Q: The target is an OmpR/PhoB-type domain-containing protein from Enterobacterales.

Target sequence: MPTEVYGFIINGCVIFNVEKRKLICYQDESADMAFSIKIVSLNDTQSRLLSFLLRNRGDDFIDKENIMESVWDDFGLSSSSQRLWQSVNDLRKKLFVVGVKNDIIINVHGAGYKIDDSQVLSLYAY

Starting minibinder: MIIIEEKNSDYLKEVEKVVEEIIGNGVKDNVKEIIKYVLKFLKKMKLSKEDKRQAIMIVLVVLFKHFDLDGDIYVKI

Structure prediction before any mutation:
């Protein structure tokens, strides 16, 4: 039985597939009777970072020390506030490219990040 | 079975079943042909815009379960 998150739907239109590390969006061009799919790949760290942020989207904010521990330290990687900041910016760019035109990752100065969760849904698979 | 949040509506379960059957029976093994077939099926269901959007999300999730898709995909219907 499914007890783990397979992925997320963002803004009702973008799929984040955690295992395959892909952001996927479609566009239905009714005027041209055409259908297109855009696919943007994430590396391991980017996928873990986005997954961690989205899993914790209900909190007031997500503490940067917990992010660095879960995404880098627990995997034997060096972490720093600068690496976190750069990885978040890289995620923002990939989210924008795939179709998430509003910035869903909000800075909480000195503390971490929060998710603008107005349209984030979890996907579960059996 | 793919579940959005806690549970899916009956029509989403039917959409998932249809896509799984097309792939599993080998009726269509070309991703673009699978997409064309499923989009025509969804049109016949006469879904609201929101329900159609959710159904397409399920279609994509099932496709990525079975196929390692990369790069942009364009389909003329």
């Amino acid at each position: 039985m499914p007890t783990e998150v397979y992925g997320f739907i963002i803004n009702g239109c973008v799929i984040f597939n955690v295992e395959k590390r892909k952001l996927i969006c479609y566009q239905d061009e009714s005027a041209d009777m055409a259908f297109s799919i855009k696919i943007v790949s994430l590396n391991d760290t980017q996928s873990r970072l986005l997954s961690f942020l989205l899993r914790n989207r209900g909190d007031d904010f997500i503490d940067k020390e917990n992010i660095m521990e879960s995404v880098w330290d627990d995997f034997g990687l060096s972490s720093s506030s600068q690496r976190l900041w750069q990885s978040v910016n890289d995620l923002r760019k990939k989210l924008f490219v795939v179709g998430v035109k509003n910035d869903i990752i909000i800075n909480v100065h000195g503390a971490g990040y929060k998710i603008d969760d107005s349209q984030v849904l979890s996907l579960y698979a059996y | 079975m793919i579940i959005i949040e806690e549970k899916n509506s009956d029509y989403l379960k039917e959409v998932e079943k249809v896509v799984e059957e097309i792939i599993g029976n080998g009726v269509k093994d070309n991703v673009k042909e699978i997409i064309k077939y499923v989009l025509k099926f969804l049109k016949k269901m006469k879904l609201s815009k929101e329900d159609k959007r959710q159904a397409i999300m399920i279609v994509l999730v099932v496709l990525f379960k079975h196929f390692d898709l990369d790069g942009d995909i364009y389909v003329k219907i």

A: All structures and binding outcomes here are computed predictions, not measurements.

Q: How would you classify the binder edits M1→F, L60→G and I73→F: enhancing, neutral or detrimental?

A: Strongly detrimental to predicted affinity. L60, in the binder's third helix, rests against target I15, Y26 and I37, whereas glycine offers only a backbone hydrogen bond to Y26. In the binder's strands, F1 stops packing against target Y126 and F73 against target I39, though both keep their backbone bonds. Glycine plausibly leaves a cavity and weakens the helix, but its effect is not isolated.

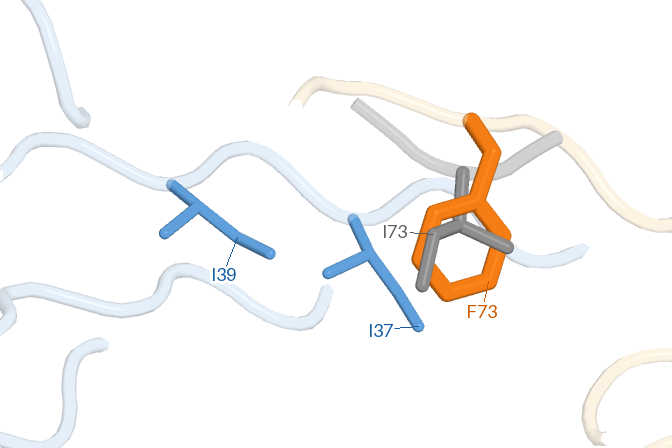
Binder I73→F beside target I37 and I39, with the old side chain gray, the new one orange and target residues blue. Only one of the repeated predictions is pictured each time, with dashes for its possible hydrogen bonds; only those that persist from model to model count as bonds in the text.

Q: Would K52→R, M57→E and I73→S tighten or loosen the grip?

A: Loosen it, the predictions say. In the third helix, R52 preserves the salt bridge to target D28. E57 hydrogen-bonds to target Y26 but loses methionine's contacts with C13 and I15, while S73 gives up packing against target I37 and I39. Polar side chains probably suit these greasy surfaces poorly.

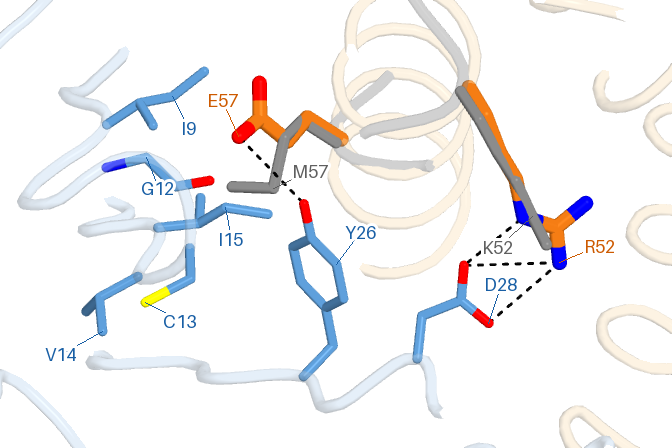
Binder M57→E and K52→R near target I9, C13, I15, Y26 and D28.

Q: True or false: E5→I, K52→I and K65→R would outperform the parent sequence.

A: False, it is predicted to underperform badly. Binder E5, just past the first strand, loses its salt bridge to target R57 and its hydrogen bonds to S122. The strand slips, so binder positions 2 and 4 pair with target Y126 and Y124 in place of 1 and 3. I52 cannot bridge to target D28, although R65 gains contact with target Y6. E5 may help hold the strand in register.

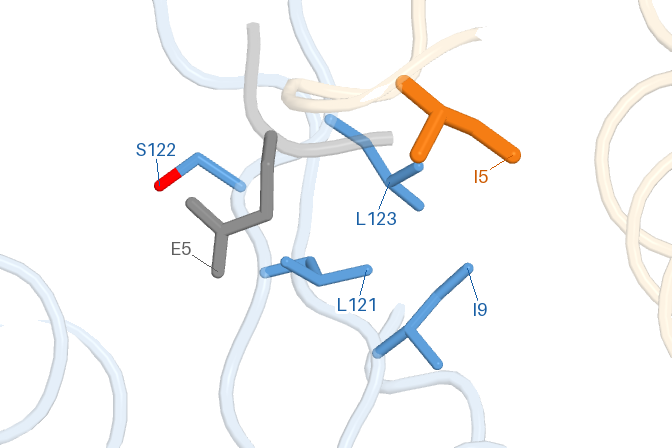
Binder E5→I near target I9, L121, S122 and L123, with the old binder laid onto the new pose.

Q: Does the variant with M57→L and I77→L lose affinity?

A: No, it gains predicted affinity and becomes the parent sequence. L57 touches the same target residues as methionine: I9, C13, I15 and Y26. At the binder's tail, L77 keeps target M33 and adds D32, A34 and F35. A less flexible hydrophobic side chain at 57 or broader tail packing could explain the gain.

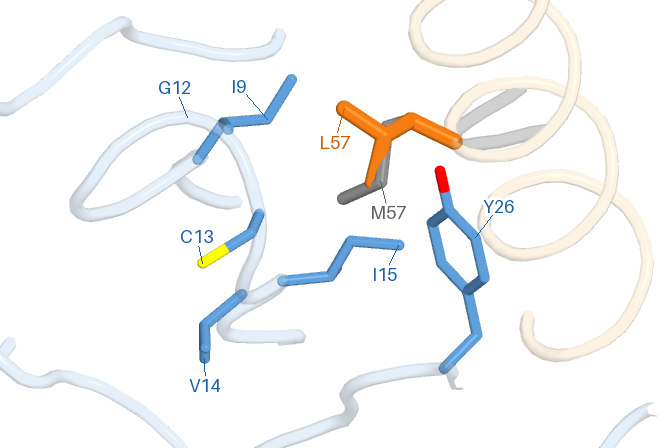
Binder M57→L among target I9, C13, I15 and Y26.

Q: Is I4→A with L69→V a gain-of-affinity change?

A: No, it reduces modelled affinity. Binder I4 nestles against target I9, L121 and L123, and alanine hardly reaches that surface. In a binder loop, V69 trades a backbone bond to target K22 for contact with I39. The lost strand packing is a likely cost.

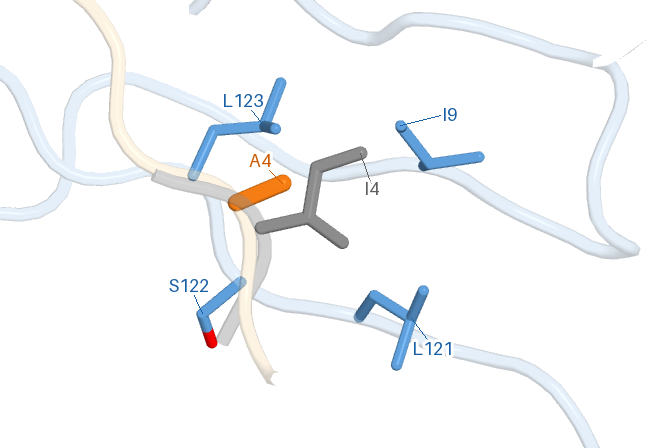
Binder I4→A beside target I9, L121, S122 and L123.

Q: Are M1→H, K32→P and F64→S deleterious to binding?

A: No, they are predicted to be neutral, and the parent sequence stays. Binder F64, in the third helix, covers target I24 and I39; serine instead hydrogen-bonds to target N17, while binder L69 picks up I39, perhaps compensating. H1 adds packing against target Y126, and binder position 32 makes no lasting contact either way.

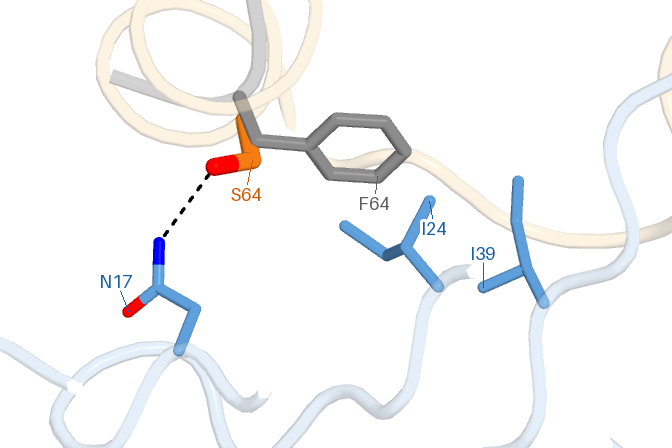
Binder F64→S near target N17, I24 and I39.

Q: Are E5→L, L60→K and D68→S enhancing, neutral or detrimental?

A: Severely detrimental in the prediction. No reliable complex emerges, so the new contacts are unknown. The edits remove the binder acids that pair with target R57 and K22 and put a charge where L60 meets hydrophobic residues. Any of these could contribute.

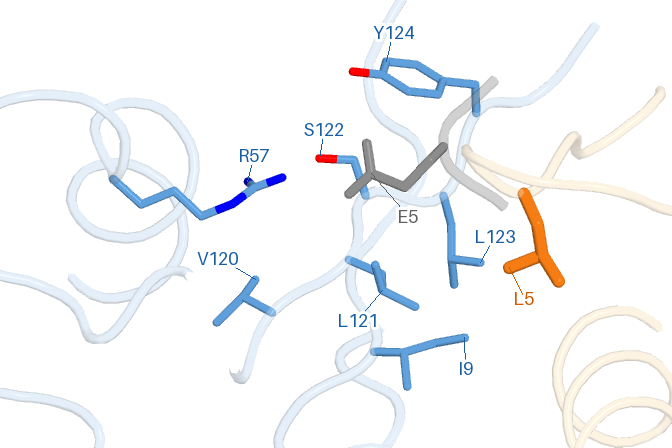
Binder E5→L near target R57, L121 and S122, with the variant laid onto the earlier design's pose.

Q: Would I3→V, R53→H and K65→R make the hold tighter or looser?

A: Tighter, as modelled, and all three enter the parent sequence. V3 keeps isoleucine's backbone bond to target Y124 and its packing against Y126. In the third helix, H53 retains arginine's hydrogen bond to the target G12 backbone, and now lies against C13 and Y26 and hydrogen-bonds to Y26. R65 adds contact with target Y6 and a bond to the Y126 backbone. The helix edits look the likelier contributors, though neither is tested alone.

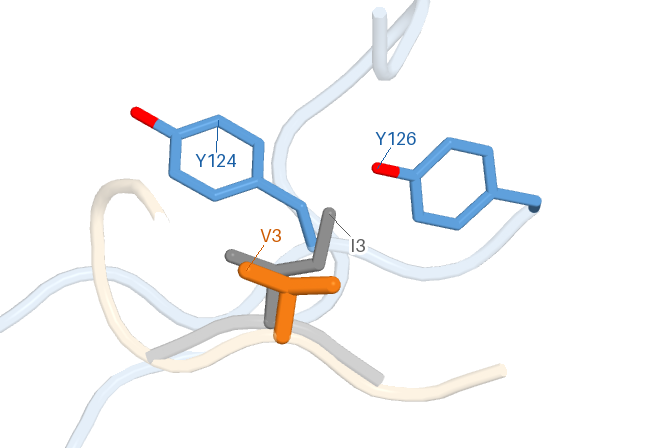
Binder I3→V beside target Y124 and Y126.

Q: True or false: M1→D with K52→R would beat this parent sequence.

A: False, the two are expected to tie, so neither edit is kept. D1 retains the backbone bond to target Y126, which needs no particular side chain, and adds packing there. R52, positive like lysine, still pairs with target D28.

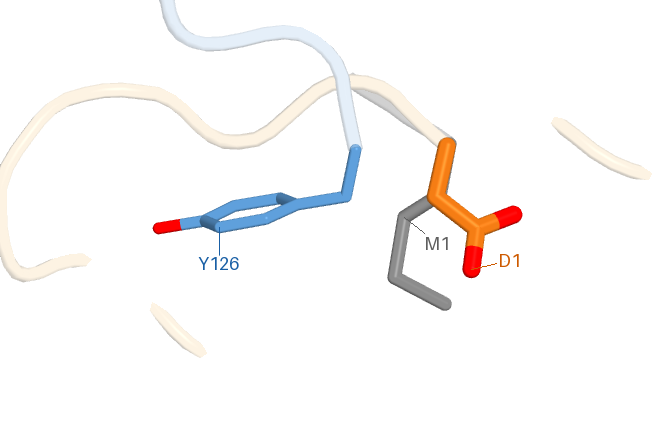
Binder M1→D beside target Y126.

Q: Is affinity lost with F64→S and Y74→R?

A: No, predicted affinity is preserved, and the parent sequence stands. S64 again swaps hydrophobic packing for a side-chain bond to target N17. In the second strand, R74 keeps tyrosine's contact with target A34 and adds salt bridges to E29 and D32. These bring no net gain, possibly because water competes for the charges.

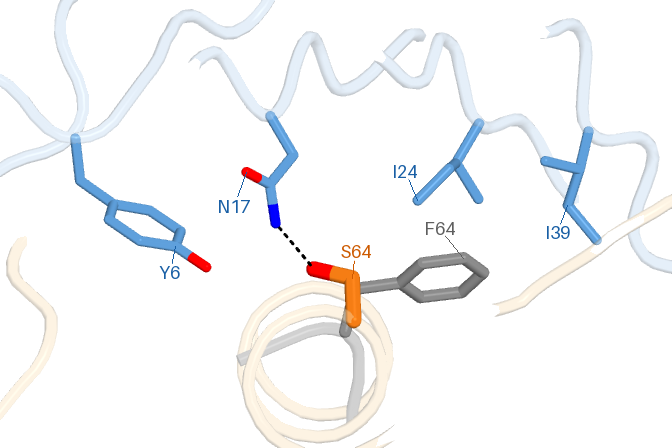
Binder F64→S near target Y6, N17, I24 and I39.

Q: Do L60→V and V75→I bring a gain in affinity?

A: No, computed affinity is about unchanged, and neither carries forward. The shorter V60 holds target I15 but loses Y26 and I37. In the second strand, I75 adds packing against target F35 to the existing backbone bond. The changes may offset each other, or both may be small.

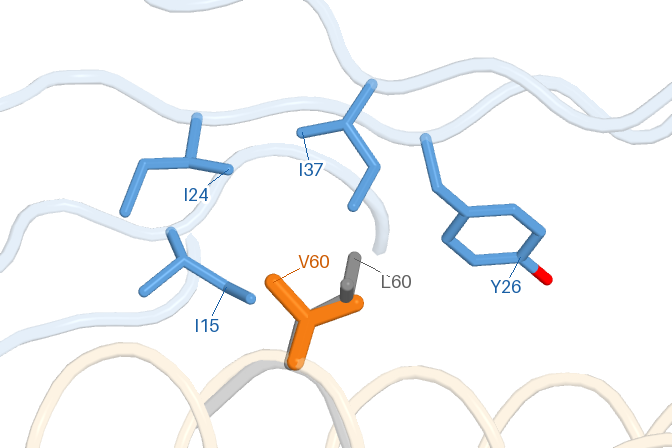
Binder L60→V among target I15, I24, Y26 and I37.

Q: Is combining M1→D, K52→R and L60→V deleterious?

A: No, it is neutral in the model, leaving the parent sequence in place. D1 and R52 keep their links to target Y126 and D28, and V60 again packs only against target I15. Since the first two edits also tie without it, valine appears tolerated at 60 even without binder I75.

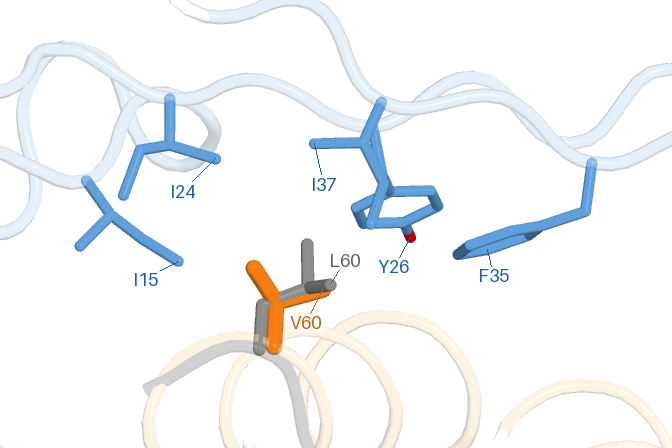
Binder L60→V near target I15, Y26, F35 and I37.

Q: Which describes M1→D, S9→P and F64→S: enhancing, neutral or detrimental?

A: Neutral, by prediction, so none is adopted. D1 keeps the backbone bond to target Y126, and binder loop position 9 has no stable target contact before or after. As in earlier rounds, S64 gives up packing and bonds to target N17, while binder L69 meets target I39.

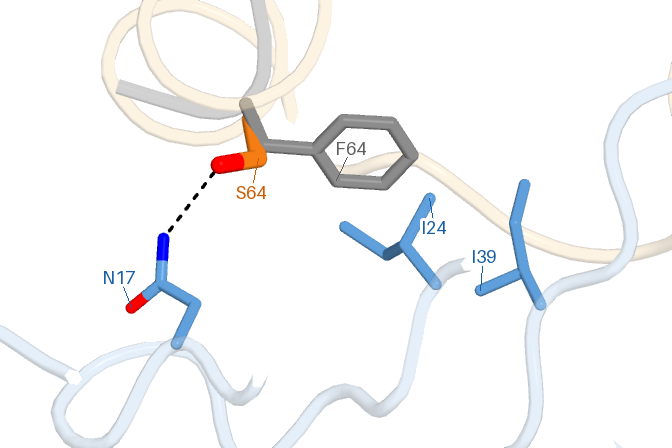
Binder F64→S beside target N17, I24 and I39.

Q: Would V61→K, D68→H and L69→M strengthen or weaken the grip?

A: Weaken it greatly, according to the prediction. Binder V61, in the third helix, sits against target Y6 and I15, but lysine finds no stable partner. H68 loses aspartate's salt bridge to target K22 and contact with K20, and M69 loses the backbone bond to K22. The start of the binder's first strand sheds contacts too. A charge facing a hydrophobic patch and a disrupted loop are both plausible causes.

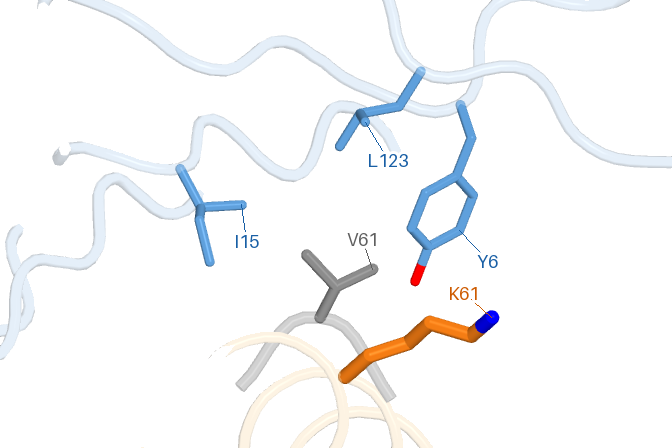
Binder V61→K near target Y6, I15 and L123.

Q: True or false: H53→Y with F64→R would bind better than the parent sequence.

A: False, it is expected to bind far worse. The modelled placement is too uncertain for contacts to explain why. Tyrosine may be too bulky where histidine fits beside target G12, C13 and Y26, or arginine may be repelled by target K20 and K22.

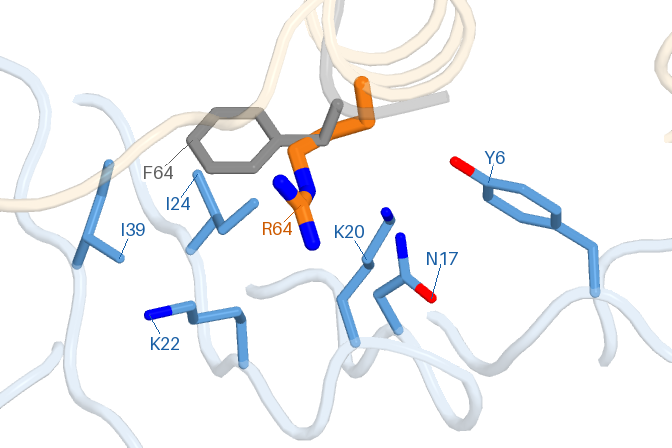
Binder F64→R near target N17, K20, K22, I24 and I39.

Q: Does the variant with M1→D and Y74→R give up affinity?

A: No, modelled affinity holds about level, and the parent sequence is retained. D1 keeps its backbone bond to target Y126, though binder R65 loses its own bond there. R74 still touches target A34 and again bridges to E29 and D32 without evident benefit.

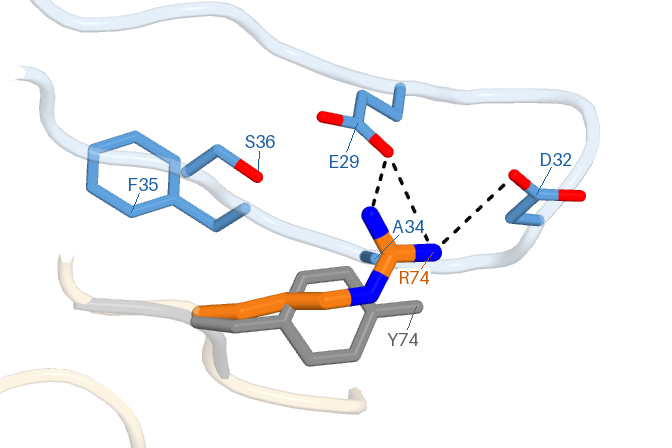
Binder Y74→R beside target E29, D32 and A34.

Q: Which design is best overall?

A: The one carrying I3→V, R53→H, M57→L, K65→R and I77→L. It is predicted to bind better than the starting design, with a confidently modelled interface.

Final sequence: MIVIEEKNSDYLKEVEKVVEEIIGNGVKDNVKEIIKYVLKFLKKMKLSKEDKHQAILIVLVVLFRHFDLDGDIYVKL

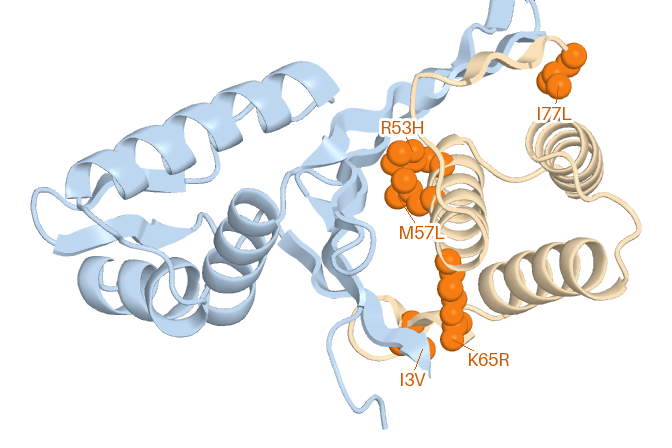
The whole final complex, with the target pale blue, the binder pale orange and side chains that differ from the start as orange spheres.

Q: What does this target want from a binder?

A: The predictions favor two strands that pair with the target's backbone, plus a helix with a hydrophobic face. The first strand runs along target Y124 and Y126, with a sizeable hydrophobic residue at binder position 4 and glutamate at 5 for target R57. The second follows target F35 and I37, with isoleucine at binder position 73.

On the helix, they favor aliphatic residues at 57, 60 and 61, covering the patch around target I15 and Y26. Around that core sit a positive residue at 52 for target D28, histidine at 53, arginine at 65, and loop acids at 68 and 70 for target K22. There is some latitude: aspartate or histidine at binder position 1, valine at 60, serine at 64 and arginine at 74 all appear tolerated.

The predictions disfavor designs that put charges at 57, 60 or 61, shrink 4 to alanine or 60 to glycine, remove the acids at 5 or 68, or combine tyrosine at 53 with arginine at 64. Because the edits come in groups, these preferences for individual positions remain inferences.